Mutating an antibody Fv against a Lysinibacillus MerR family transcriptional regulator

Target: MKIQKTYSAEEFADKVGEKVGNIRLFRKYARKFGLIDNHEVLTEDFLPAWDIAQKLHYQKGVKWENAIKHGLSEEFGIPENESTFETEIVGANIIEHKLDEIIEYLKRITIALENKA

Starting Fv, numbered sequentially along each chain: VH: EVQLQQSGAELVKPGASVKLSCTSSGFTDDFYVIQWVKQRPEEGLEWIGRIISVSGSTKYDPKFQGKATITVDTSSNTAYLQLNSLTSEDTALYYCTRRELFISPGKIYWGQGTLVTVSA VL: DIQMTQSPASLSASVGETVTITCRASGNIYGALSWFQQKQGKSPQLLVYSASNLADGVPSRFSGSGSGTQYSLKINSLQPEDFGTYYCQHGYGSLWTFGGGTKLEIK

All structures and binding outcomes are predictions from modeled complexes, not measurements.

1. The first design combines V to Y at heavy-chain position 33, S to N at light-chain 50 and Y to H at light-chain 92. V33 grazes target E74, Y92 grazes target G77 and P79, and S50 has no steady contact. Judged against the incumbent, here the starting Fv, the mutations confer greatly diminished predicted binding. No reliable pose emerges, and no single mutation can be blamed.

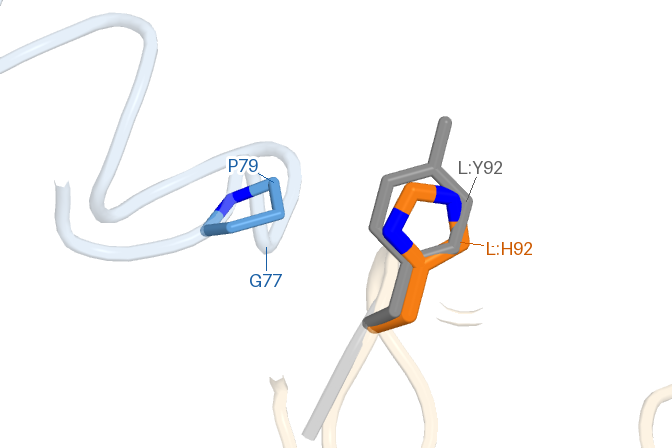
Light-chain Y to H at 92 near target G77 and P79, with the old side chain gray, the new orange and the target blue. The close-ups each come from a single predicted structure, whose polar contacts are dashed; only those that persist from model to model count as bonds in the text.

2. G becomes W at light-chain position 93, a CDR-L3 site with no steady contact. Here the mutation keeps predicted binding about steady. W93 lies against target H70, E74 and E86 and hydrogen-bonds to E82, so added contact alone does not appear sufficient. The incumbent stays.

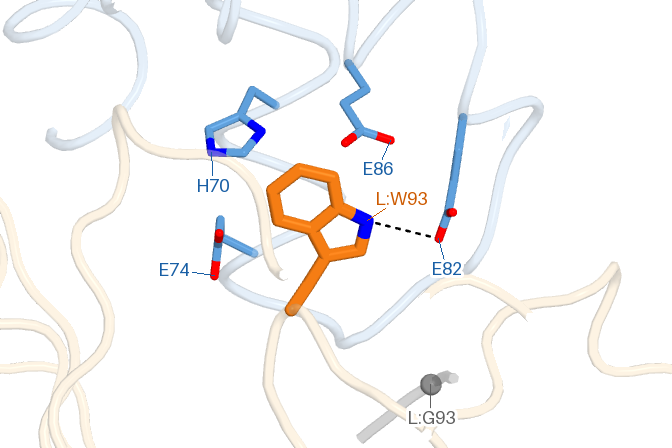
Light-chain G to W at 93 with target H70, E74, E82 and E86.

3. This design joins I to N at heavy-chain position 52, R to N at heavy-chain 99 and G to S at light-chain 93. Heavy-chain I52 rests on target I52 and E74, R99 forms a salt bridge with E74, and G93 is free. Modeled binding moves sharply downward, with no dependable pose. Losing a hydrophobic contact and a charge pair together is a plausible cause.

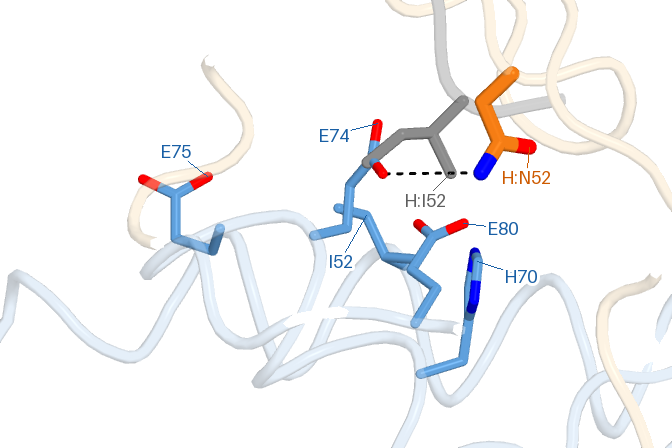
Heavy-chain I to N at 52 near target I52, E74 and E75.

4. In CDR-H2, S becomes T at heavy-chain position 55 and S becomes A at 57. Both serines touch target P48; S55 also meets target I52, and S57 hydrogen-bonds to E75. The predicted outcome is essentially unchanged affinity, and the incumbent stays. T55 meets target D51 and I52, while A57 only brushes P48. Both heavy-chain 57 and R50 lose hydrogen bonds to E75, but new salt bridges may compensate: heavy-chain D30 to target K60, and heavy-chain K59 to target E75.

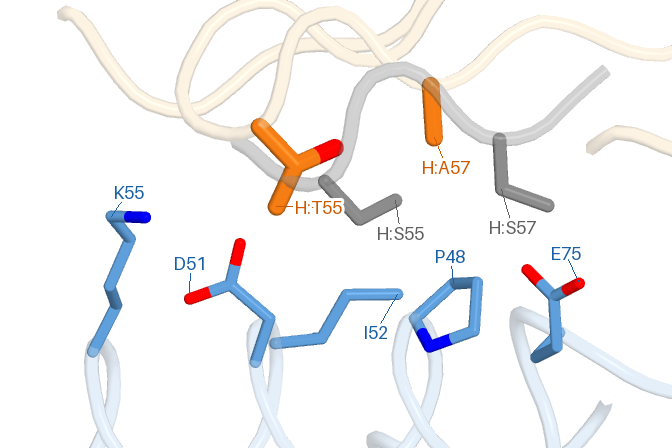
Heavy-chain S to T at 55 and S to A at 57 with target P48, D51, I52 and E75.

5. L becomes N at heavy-chain position 101, where CDR-H3 leans on target E74. Relative to the incumbent, this makes the predicted interaction far weaker. No credible pose results. Asparagine is shorter and polar, so the site probably needs leucine's hydrocarbon surface.

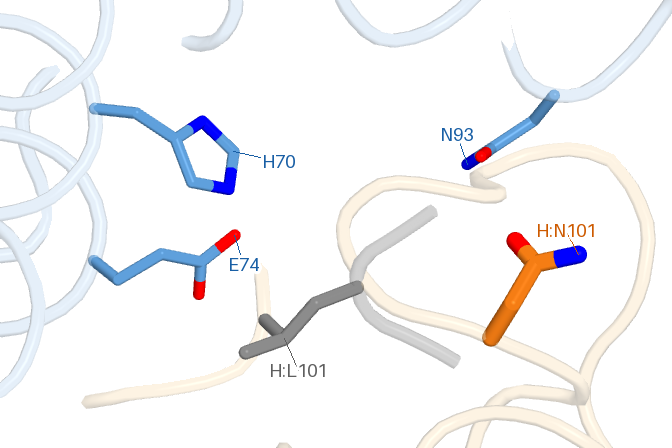
Heavy-chain L to N at 101 near target H70, E74 and N93.

6. The mutations are R to E at heavy-chain position 99, Y to G at light-chain 30 and Y to H at light-chain 92. R99 pairs with target E74, Y30 rests on P79, and Y92 skims G77 and P79. Judged against the incumbent, they confer much poorer computed binding, without a settled pose. Charge repulsion at E74 and the missing ring over P79 may both contribute.

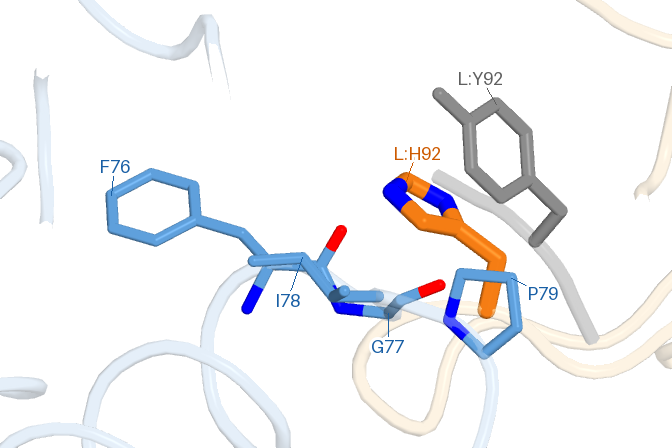
Light-chain Y to H at 92 near target G77, I78 and P79.

7. Three heavy-chain mutations come together: R to S at position 50, R to H at 99 and P to I at 105. R50 holds target E75 by a salt bridge and a hydrogen bond to its backbone, R99 pairs with E74, and P105 has no steady partner. Here the set lowers predicted binding steeply, and the pose is uncertain. Serine and a mostly neutral histidine probably cannot satisfy the adjacent glutamates.

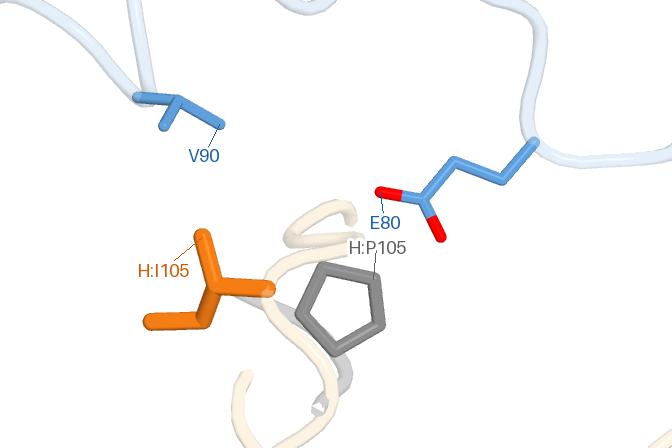
Heavy-chain P to I at 105 near target E80 and V90.

8. G becomes Q at light-chain position 93, which has no steady contact. Modeled binding moves upward, and this design becomes the incumbent. Q93 makes a backbone-to-backbone hydrogen bond with target G77. Glutamine may steady a suitable loop shape that flexible glycine does not hold and bulky tryptophan does not adopt.

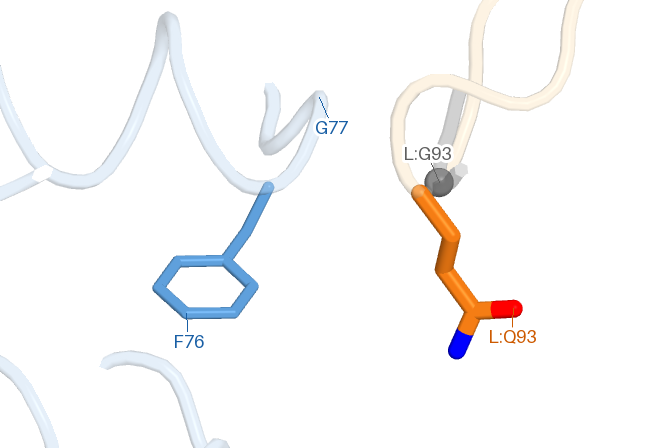
Light-chain G to Q at 93 with target F76 and G77.

9. Y becomes E at light-chain position 30, where CDR-L1 rests on target P79. The predicted outcome is a large loss of affinity, with no trustworthy pose. Aromatic rings stack well on proline, whereas glutamate offers little such surface and probably suffers beside this acidic stretch of the target.

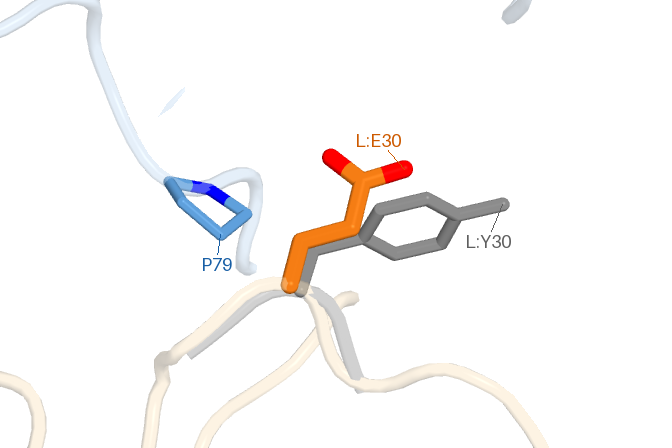
Light-chain Y to E at 30 near target P79.

10. This design pairs G to S at light-chain position 31 with S to A at light-chain 94. G31 has no steady contact, and S94 lies against target F76. Relative to the incumbent, the pair makes the predicted interaction stronger, and both mutations are carried forward. S31 still has no partner, and A94 only brushes target E75, F76 and G77, so the contacts do not explain the gain.

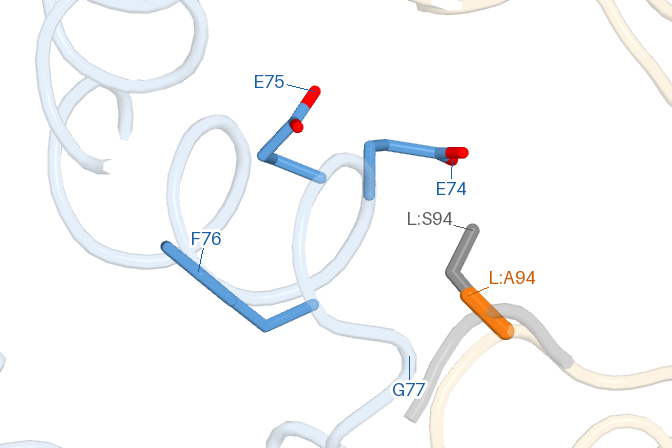
Light-chain S to A at 94 with target E75, F76 and G77.

11. V becomes T at heavy-chain position 54. The valine touches target I52, and its backbone hydrogen-bonds to K55. Judged against the incumbent, the mutation confers diminished predicted binding. T54 hydrogen-bonds to target D51 and lies against K55, while heavy-chain F31 loses target L56 and heavy-chain I52 loses E74. The new polar bond seems a poor trade for the lost packing.

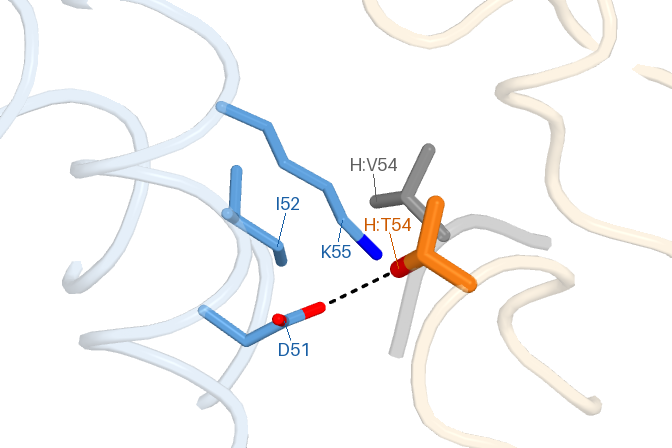
Heavy-chain V to T at 54 with target D51, I52 and K55.

12. F becomes L at heavy-chain position 102, which sits against target L56 and K60. Here the mutation leaves predicted binding about level, and the incumbent stays. The pose shifts: L102 keeps only K60, while light-chain A94 settles onto target F76. The aromatic ring appears dispensable.

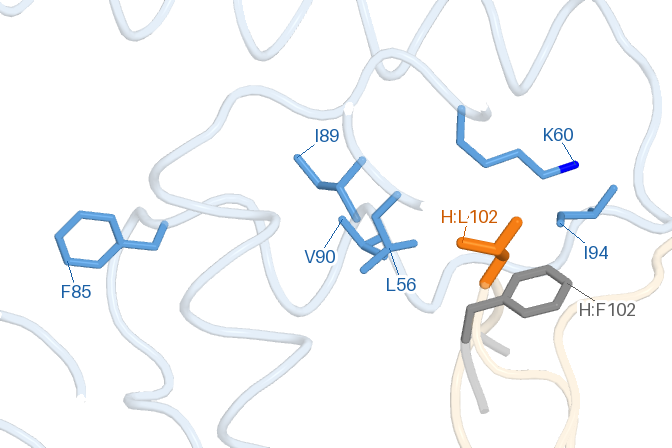
Heavy-chain F to L at 102 near target L56, K60 and I89.

13. The heavy chain takes I to V at position 52, S to R at 55 and L to F at 101. Heavy-chain I52 touches target I52 and E74, S55 touches target P48 and I52, and L101 rests on E74 with a backbone hydrogen bond to H70. Modeled binding moves far downward, and no firm pose is found. Shrinking one interface side chain and enlarging two may spoil the fit, though their effects cannot be separated.

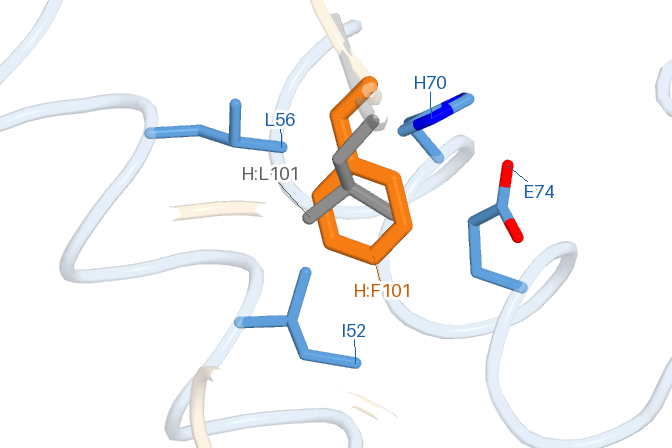
Heavy-chain L to F at 101 near target I52, L56, H70 and E74.

14. This design combines F to L at heavy-chain position 102, P to W at heavy-chain 105 and G to H at light-chain 91. F102 touches target L56 and K60, P105 has no steady contact, and G91 grazes target G77. The predicted outcome is a gain of affinity, and all three enter the incumbent. L102 meets target K60 and I89, and heavy-chain L101 now reaches target I52. W105 has no steady partner and H91 merely grazes G77. Since L102 alone is neutral, one or both probably help indirectly, perhaps by positioning CDR-H3.

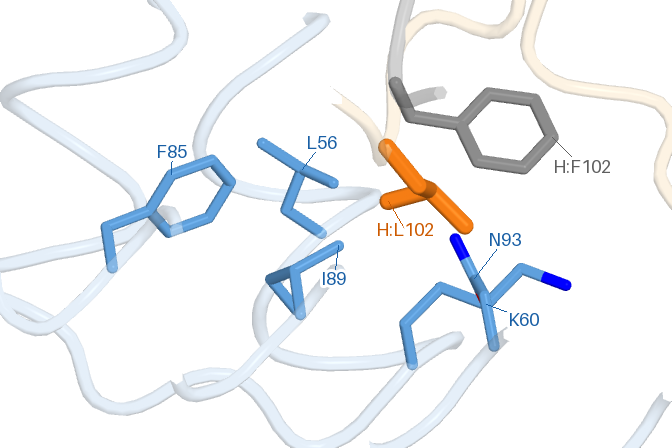
Heavy-chain F to L at 102 near target L56, K60 and I89.

15. T becomes S at heavy-chain position 28, a CDR-H1 site without steady contact. Relative to the incumbent, the predicted interaction is neither clearly stronger nor weaker, and the mutation is not kept. S28 also has no partner, so the lost methyl group probably matters little.

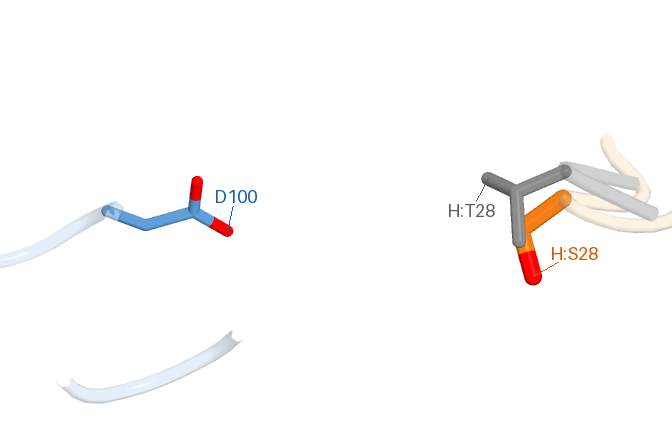
Heavy-chain T to S at 28 near target D100.

16. V becomes W at heavy-chain position 54 and S becomes L at 55. V54 touches target I52 and hydrogen-bonds to K55 through its backbone, while S55 rests on P48. Judged against the incumbent, the pair confers greatly diminished predicted binding. W54 lies against K55, L55 only skims the helix, and heavy-chain R50 and S57 lose their hydrogen bonds to E75. The bulk likely displaces CDR-H2, outweighing new light-chain contacts with target F76 and P79.

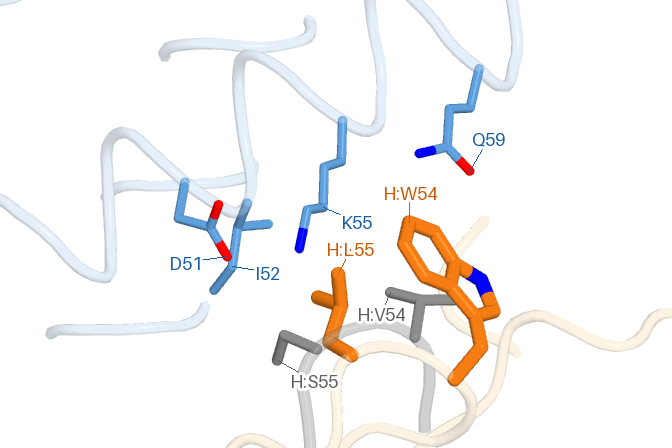
Heavy-chain V to W at 54 and S to L at 55 with target D51, I52 and K55.

17. The mutations are D to I at heavy-chain position 29 and Y to F at light-chain 92. D29 forms a salt bridge with target K60, and Y92 covers target I78 and P79. Here the pair lowers predicted binding. I29 meets target N93 and H97, F92 keeps only P79, and heavy-chain L101 loses target I52 and L56. Either the broken charge pair or the reduced packing could be responsible.

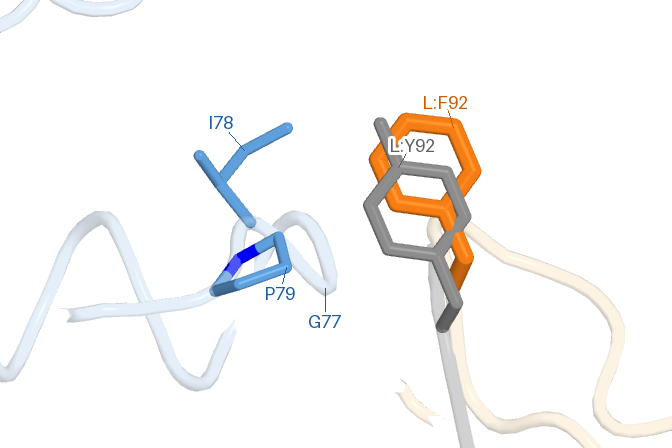
Light-chain Y to F at 92 with target G77, I78 and P79.

Design 14 is the best overall, with a confidently modeled interface and far better predicted binding than the start. It carries heavy-chain L102 and W105 and light-chain S31, H91, Q93 and A94.

Final Fv: VH: EVQLQQSGAELVKPGASVKLSCTSSGFTDDFYVIQWVKQRPEEGLEWIGRIISVSGSTKYDPKFQGKATITVDTSSNTAYLQLNSLTSEDTALYYCTRRELLISWGKIYWGQGTLVTVSA VL: DIQMTQSPASLSASVGETVTITCRASGNIYSALSWFQQKQGKSPQLLVYSASNLADGVPSRFSGSGSGTQYSLKINSLQPEDFGTYYCQHHYQALWTFGGGTKLEIK

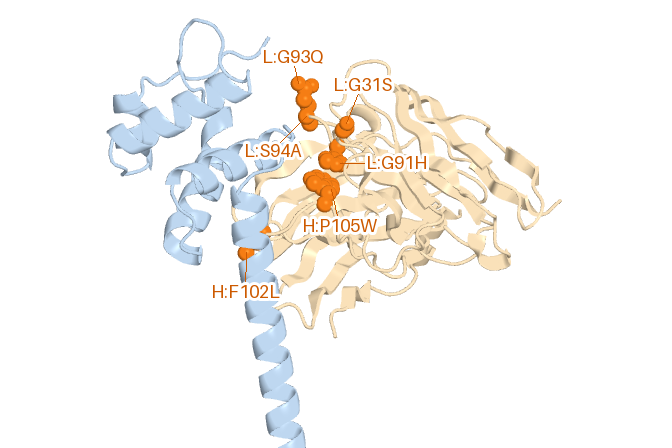
The final complex, target pale blue and binder pale orange, with side chains that differ from the start as orange spheres.

The predictions favor hydrophobic heavy-chain residues against the target's helices: F31 over K55, L56, Q59 and K60; I52 and V54 on target I52; L101 among target I52, L56, H70 and E74; and leucine or phenylalanine at 102 beside K60. Small residues suit heavy-chain 55 and 57 near target P48. Heavy-chain R99 and R50 face target E74 and E75, and heavy-chain D29 pairs with K60, although these charges are only ever changed alongside other mutations. At the target's G77 to P79 loop, the predictions favor tyrosines at light-chain 30 and 92 and glutamine at 93. They disfavor polar replacements at heavy-chain 54 or 101, an acid at light-chain 30, added bulk at heavy-chain 54 and 55 together, and combinations that remove the arginines.